# Designing a minibinder for an AraC/XylS-type domain

A phenylalanine at the end of a helix offers a broad aromatic face to any binder at this site. It belongs to the target, an HTH araC/xylS-type domain-containing protein from Bacillota, and the sequence shown may be just one domain of that protein. Every structure and binding outcome here is a computational prediction, and none comes from an assay.

Target sequence: MAQEVLFKYSEKVSQTKNKCYSKTIIFCKNYIYSHLYEDLNREAIAKAVNLNPSYLSVLFKKEVGISMSEYIQQTKINESINLLTFTNTSIHQICSLLNFTDQSYFTKIFRKFTGTTPKDYRERYHL

Starting binder, a 71-residue minibinder: MSFEKELKKIKFKNKKEIKVFVLVQKSARKKNKKERKKAVKIFLKRVKKYKSLSKKNKKELEKLFKKFLKE

Modelled complex:
């Protein structure tokens, strides 16, 4: 299973098992997912659900269990795994596509969520 | 009509998605037929879980990749 590391990490984050999220949080998660390759803006998300940005941040963390910023990072890392697995896109280009400020930071975040580097991940799991 | 041209007919919300799907097809084209089919099948299984795509767009994308496999 090429994605076992990702599964395990995602499982930890969603250990609130069978929790029904509010309509607001469902909308936020879908918005993040739909706009992953754009510059995500917490203010745009808050405006779309007609909430104060600070209040939305508190609500998101309360219901999801992690900050919106960390959720965005996790979601970007999940997508980078698709690019590493299914494409020949360079690590540099993956970083650019997902709007990480630099490759060093991308590697740090990738290791945080997967336990390995993007390069080593590709070597093991590239199809 | 090329894979990319057909892909652009699908009304995706995020233009970077078009680039990603083209990159997947290009990588798959470099594989032999057996490995290409395996890689595309695994990718389409992952796409079913994409919340960023409508059911219509998922179905159109799947049709396009299946057409690619028949070439």

The phenylalanine is target F86. At the start, the binder's second helix runs from target Y37 and L97 toward T87, its third covers F86, and its fourth meets Y33 and S34. All mutations are in the binder, and each mutant is compared with the parent sequence, the best design up to that point.

## 1. K19R+V24L+I42S

Problem: K19R+V24L+I42S would impair predicted recognition of the target. True?

Solution: True, predicted recognition is impaired. In the parent sequence, binder K19 lies against target L97, V24 against target F86 and T87, and I42 against target F86 and L127. The mutant has no reliable docked structure. Enlarging V24 may crowd the interface, and serine at 42 offers less nonpolar surface, but the effects cannot be separated. The starting design remains the parent.

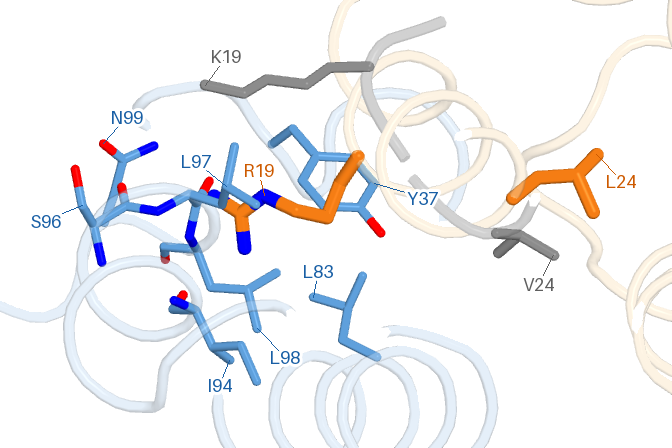
K19R and V24L overlaid on the parent pose near target Y37, L83 and L97, with old side chains gray, new ones orange and target residues blue. Here and below, any dashes link polar atoms that lie close in one sampled model; the description keeps to bonds found in a majority of the models.

## 2. K30D

Problem: Can I order K30D without worrying about a predicted loss of binding?

Solution: Yes, binding should hold about steady. Lysine and aspartate alike only graze target N88 from the second helix, which probably explains why reversing the charge matters so little. Elsewhere, binder K16 loses its hydrogen bond to the target L97 backbone and binder K51 leaves target Y33, at no evident cost. With no gain, the mutation is not kept.

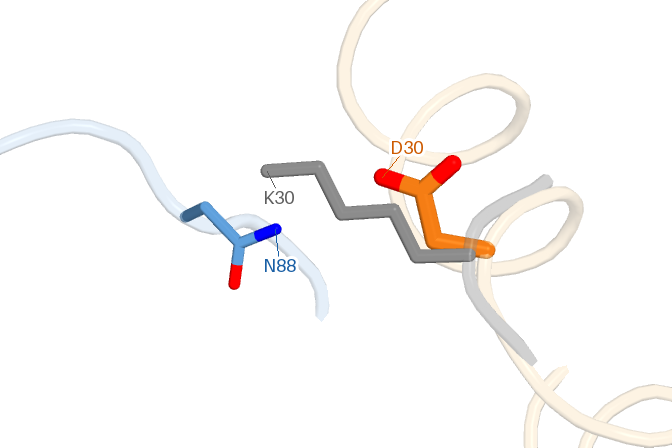
K30D beside target N88.

## 3. K16T

Problem: I only have budget for mutants predicted to improve binding. Does K16T qualify?

Solution: It doesn't; predicted binding is essentially flat. Binder K16, in the second helix, hydrogen-bonds to the backbone of target Y37 and L97. The shorter threonine bonds to the target Y33 backbone instead and still rests on Y37, so one polar anchor seems to replace another. K16 stays.

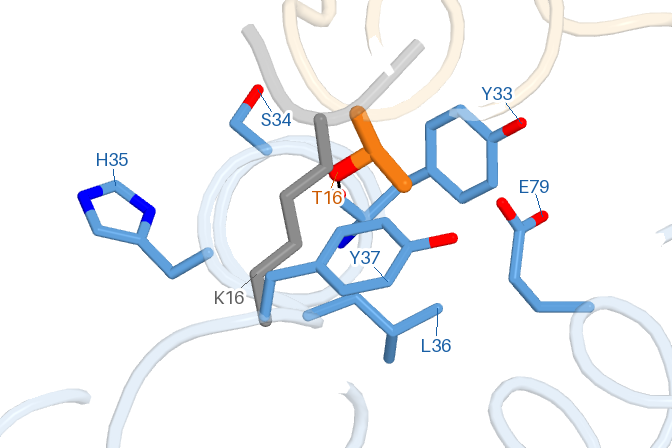
K16T near target Y33 and Y37, with the old binder overlaid on the new pose.

## 4. I42E+V47A

Problem: Does I42E+V47A sacrifice predicted binding strength?

Solution: No, predicted strength improves. In the third helix, binder I42 touches target F86 and L127, whereas glutamate keeps only F86, presumably through its nonpolar stem. Loop position 47 makes no lasting target contact as either valine or alanine. Binder Y50 gains packing on target E79, while binder V24 loses F86. These contacts do not clearly explain the gain. Both mutations enter the parent sequence.

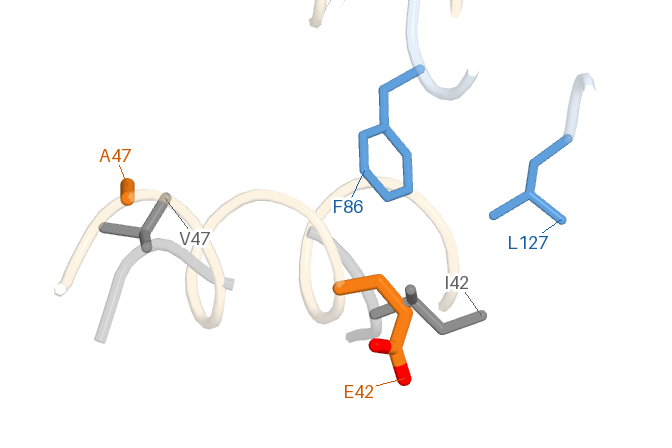
I42E and V47A with target F86 and L127.

## 5. K49V

Problem: Does K49V bring about stronger predicted binding than that of the parent sequence?

Solution: Yes, stronger binding is predicted. Binder K49, in the fourth helix, only brushes target Y33. Valine settles against target Y37, and its backbone hydrogen-bonds to target E79. Binder K48 also gains a backbone bond to E79 and packs on target Y33, as does binder S52. Meanwhile, binder Y50 lets go of E79 and binder E17 leaves Y37.

A compact nonpolar side chain suits a tyrosine ring, and it appears to reseat this stretch so that its backbone can reach the target's glutamate. K49V is carried forward.

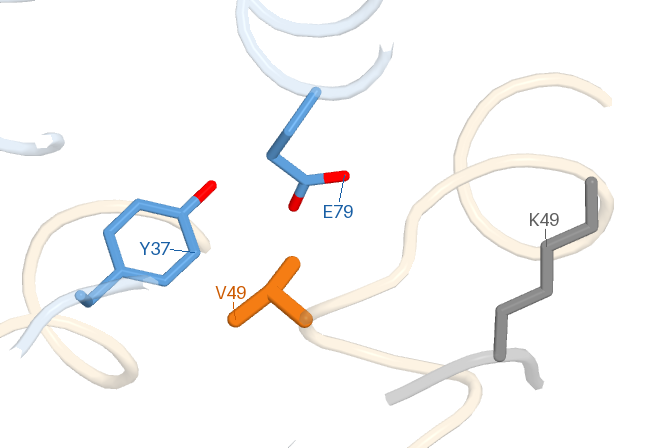
K49V with target Y37 and E79, the old binder overlaid on the new pose.

## 6. E42I+A47V

Problem: Is E42I+A47V tolerated without loss of predicted affinity?

Solution: No, predicted affinity falls sharply. Binder E42 lies on target F86 and binder A47 is at the fringe of target E79 and N82, but restoring the original residues leaves no dependable pose. V49 therefore seems to need at least one of the earlier mutations. Perhaps alanine gives the neighboring backbone room to approach E79, though the pair is never tested apart. E42 and A47 stay.

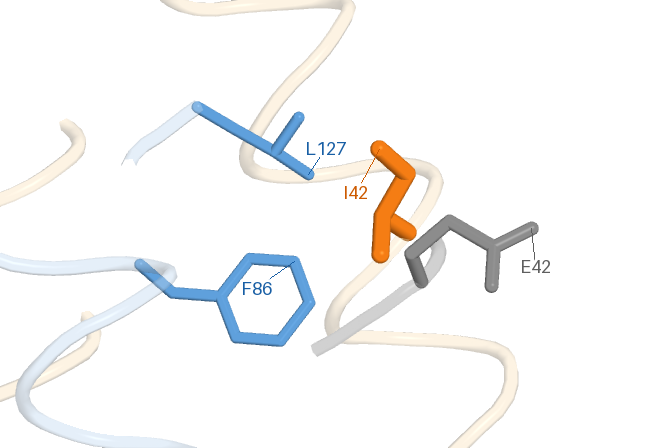
E42I overlaid on the parent pose near target F86 and L127.

## 7. K16H+K30R

Problem: K16H+K30R would impair predicted recognition of the target. True?

Solution: True, predicted recognition is severely impaired. Binder K16 now hydrogen-bonds to target N99 and the backbone of Y37, S96 and L97, while binder K30 merely skims target N88. The mutant cannot be placed with confidence.

A short, rigid histidine may be unable to reach where lysine's amine does. However, threonine is tolerated at 16 in an earlier parent, so lysine is not always required, and K30R may contribute. Neither mutation is kept.

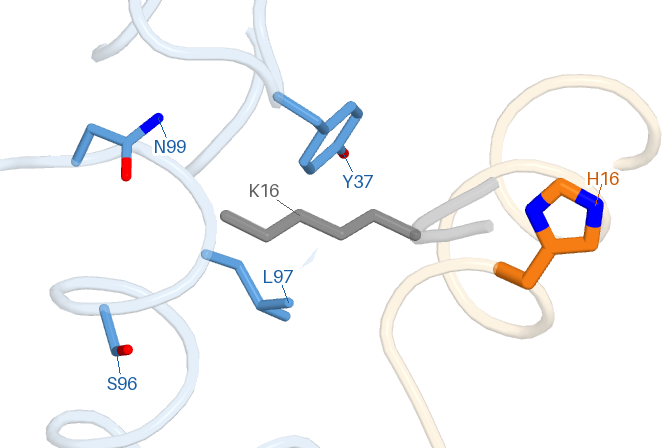
K16H with target Y37, S96, L97 and N99.

## 8. V49R+K51S

Problem: Can I order V49R+K51S without worrying about a predicted loss of binding?

Solution: No, binding likely drops a long way. Arginine gives up valine's packing on target Y37 and backbone bond to target E79, and only grazes target Y33. Position 51 has no stable contact before or after. The binder shifts, its K48 losing Y33 and E79 and its N14 losing a hydrogen bond to target E38.

Together with K49V, this suggests that long, positively charged side chains suit position 49 poorly, although K51S is not tested alone. The parent sequence stands.

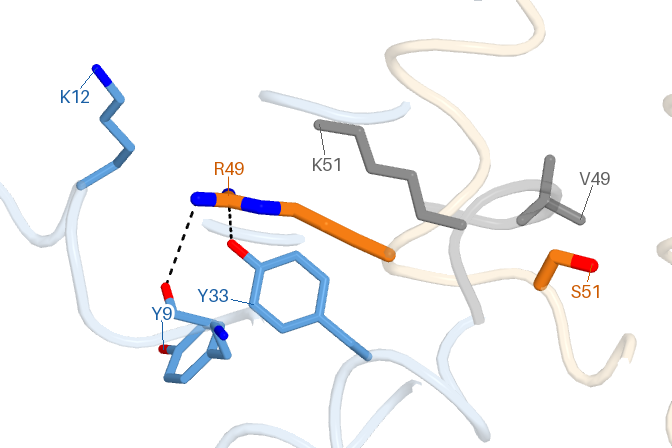
V49R and K51S with target Y9, K12 and Y33, the old binder overlaid on the new pose.

## 9. F43S+S52H

Problem: I only have budget for mutants predicted to improve binding. Does F43S+S52H qualify?

Solution: It doesn't; predicted binding goes down steeply. Binder F43 covers target N82 and F86 from the third helix, and binder S52 fits against target Y33 and S34 from the fourth. No credible complex emerges for the mutant. Serine removes an aromatic partner for F86, while histidine adds bulk where a small residue sits, and either could be responsible. Both are discarded.

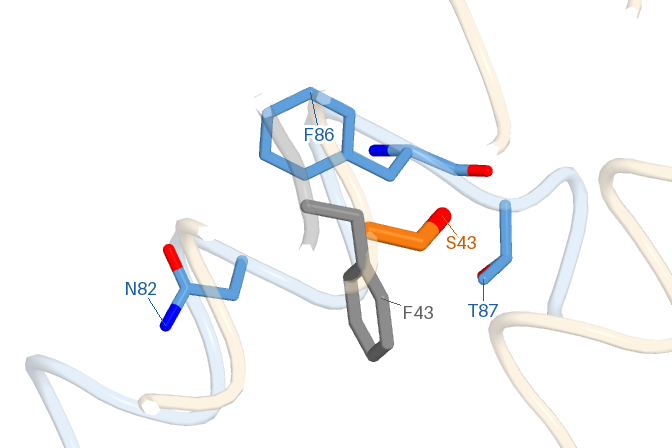
F43S overlaid on the parent pose near target N82, F86 and T87.

## 10. V24K

Problem: Does V24K sacrifice predicted binding strength?

Solution: Yes, much of the predicted strength is sacrificed. Binder V24 presses on target T87 from the second helix, and lysine here is enough on its own to leave the docking unresolved. The likely reason is that a long, charged side chain cannot fit or stay hydrated in a space suited to valine. A size limit would also fit the earlier mutant containing V24L. V24 is retained.

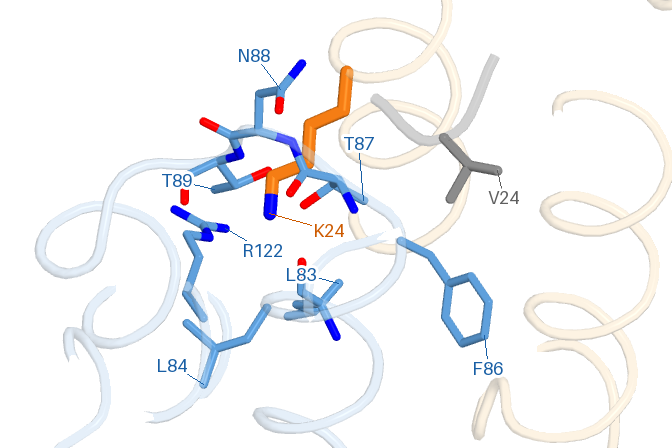
V24K overlaid on the parent pose near target L83, F86 and T87.

## 11. L23Q+K48E+S52V

Problem: Does L23Q+K48E+S52V bring about stronger predicted binding than that of the parent sequence?

Solution: No, predicted binding weakens greatly. In the parent, binder L23 touches target T89, K48 lies along target Y33 and E79, and S52 meets target Y33 and S34. The mutant finds no trustworthy pose. Glutamate at 48 would bring a negative charge next to E79, making repulsion a plausible cause, but the other mutations cannot be cleared. None is kept.

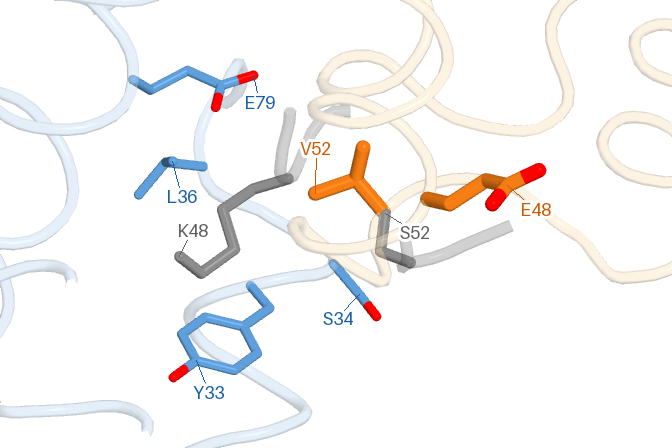
K48E and S52V overlaid on the parent pose near target Y33, S34 and E79.

## 12. K13S+S27Y

Problem: Is K13S+S27Y tolerated without loss of predicted affinity?

Solution: No, the predicted loss is large. Binder K13, in a loop, lightly touches target S34 and E38, while binder S27 sits against target T87. The mutant's placement is uncertain. Tyrosine may be too large for the space beside T87, and K13S removes a positive charge near the acidic E38. The parent sequence is unchanged.

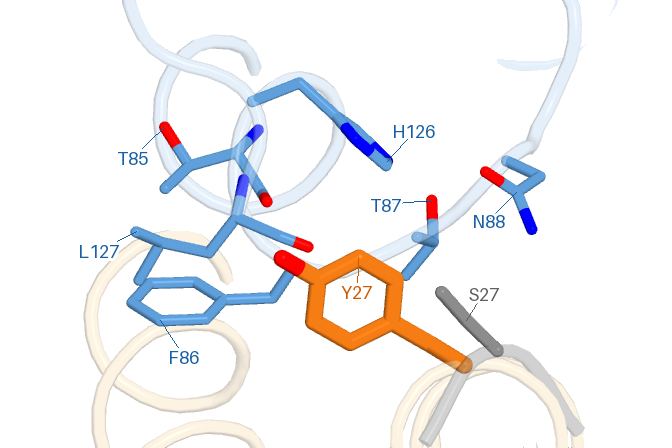
S27Y overlaid on the parent pose near target F86, T87, N88 and L127.

## 13. N14T+K31L+K48Y

Problem: N14T+K31L+K48Y would impair predicted recognition of the target. True?

Solution: Not true; predicted recognition improves greatly. Tyrosine at binder 48 preserves the packing on target Y33 and E79 and the backbone bond to E79, and extends to target L36 and T75. In the loops, binder T14 still touches target E38 but lacks asparagine's hydrogen bond, and binder L31 only brushes target L127, losing lysine's bond to its backbone.

The ring's broader coverage is the most visible gain, but no mutant isolates it. All three mutations join the parent sequence.

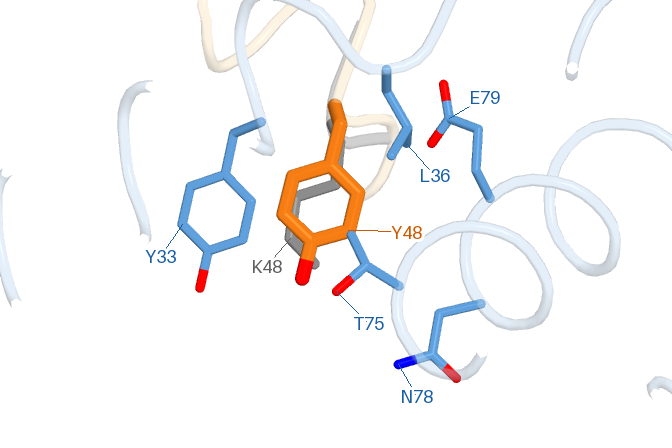
K48Y with target Y33, L36, T75 and E79.

## 14. V20W+R46L

Problem: Can I order V20W+R46L without worrying about a predicted loss of binding?

Solution: No, binding is expected to drop heavily. Binder V20, in the second helix, nestles against target Y37 and L97. Binder R46, in the third, lies on target F86 and makes a backbone hydrogen bond to target N82. The mutant yields no convincing complex. Tryptophan may overfill valine's space, while leucine lacks arginine's reach and charge. Neither is adopted.

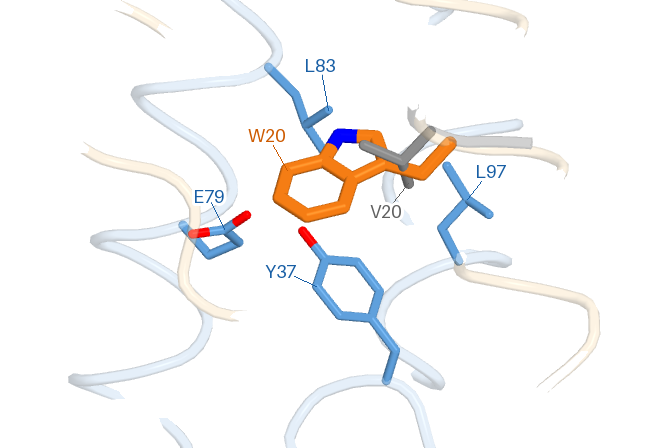
V20W with target Y37, L83 and L97.

## 15. L23I+Y48L

Problem: I only have budget for mutants predicted to improve binding. Does L23I+Y48L qualify?

Solution: It doesn't; predicted binding is about level. Isoleucine at binder 23 keeps target T89 and trades target Q93 for T87. Leucine at 48 retains target Y33 and the backbone bond to target E79, but loses the packing on L36, T75 and E79. Binder S52 also slips off Y33.

Either tyrosine's wider coverage is dispensable or I23 compensates, so the earlier gain cannot simply be assigned to the ring. The parent keeps L23 and Y48.

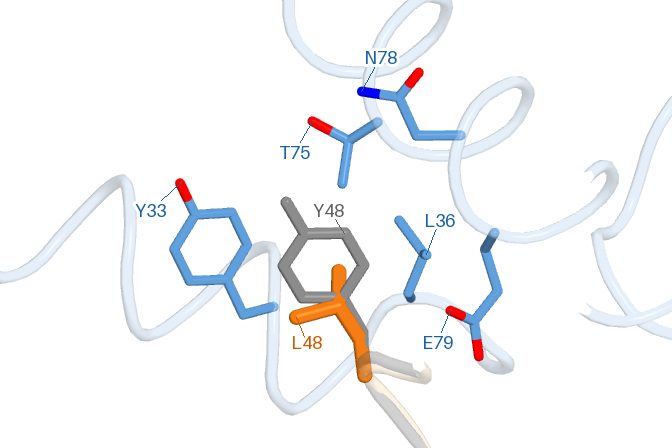
Y48L with target Y33, L36, T75 and E79.

## 16. L23N+S27A+S52T

Problem: Does L23N+S27A+S52T sacrifice predicted binding strength?

Solution: No, predicted strength improves. Binder L23 packs on target T89 and Q93, whereas asparagine rests on target T87 and hydrogen-bonds to T89. Alanine at 27 keeps T87 but gives up serine's packing and backbone hydrogen bond at target N88. Threonine at 52 maintains contact with target Y33 and S34.

Elsewhere, binder K13 gains a salt bridge with target E38 and a bond to the S34 backbone. Binder V20 reaches target L83, and binder R46 loses its bond to target N82. A short amide suits the target's threonines and alanine favors a helix, but the credit belongs to the set. All three are carried forward.

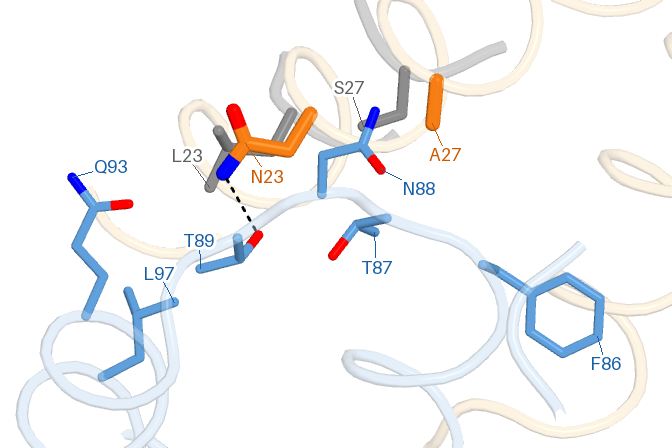
S27A and L23N with target T87, N88, T89 and Q93.

## 17. V20Y+R46M

Problem: Does V20Y+R46M bring about stronger predicted binding than that of the parent sequence?

Solution: No, predicted binding is far weaker. Binder V20 sits among target Y37, L83 and L97, and binder R46 rests on target F86. The mutant has no reliable binding mode. As with V20W+R46L, an aromatic ring may be too big at 20, but both mutants also remove the arginine, so the cause stays open. The parent sequence is retained.

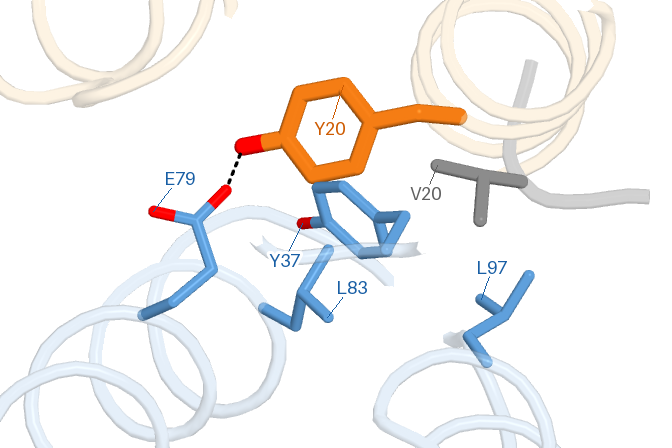
V20Y with target Y37, L83 and L97.

## What the target wants from a binder

The best design overall is mutant 16, which carries N14T+L23N+S27A+K31L+I42E+V47A+K48Y+K49V+S52T. Its interface is modelled with confidence, and it is predicted to bind far better than the starting design.

Final sequence: MSFEKELKKIKFKTKKEIKVFVNVQKAARKLNKKERKKAVKEFLKRAYVYKTLSKKNKKELEKLFKKFLKE

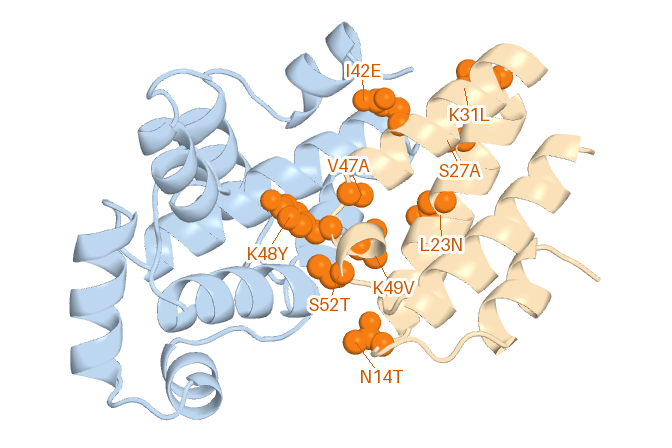
The final complex, with the target pale blue, the binder pale orange and side chains that differ from the start shown as orange spheres.

Around target Y33, Y37 and E79, the predictions favor a binder whose backbone at 48 and 49 hydrogen-bonds to E79. That arrangement goes with valine at 49, tyrosine or possibly leucine at 48, and a small serine or threonine at 52. Around target F86, they favor F43 and R46 flanked by E42, which is best kept together with A47.

Along the binder's second helix, they favor compact side chains: valine at 20 among target Y37, L83 and L97, valine at 24 and alanine at 27 against target T87, and asparagine at 23 bonding to target T89. Binder K13 and K16 supply polar anchors at target E38 and the backbone around Y37 and L97, although threonine can serve at 16 in the starting design.

The clearest things to avoid, according to the predictions, are lysine at binder 24 and a long, positively charged residue at 49. Large rings at 20, 27 or 52, an acid at 48, histidine at 16 and the loss of F43 or R46 are also suspect, though that evidence comes only from combined mutations.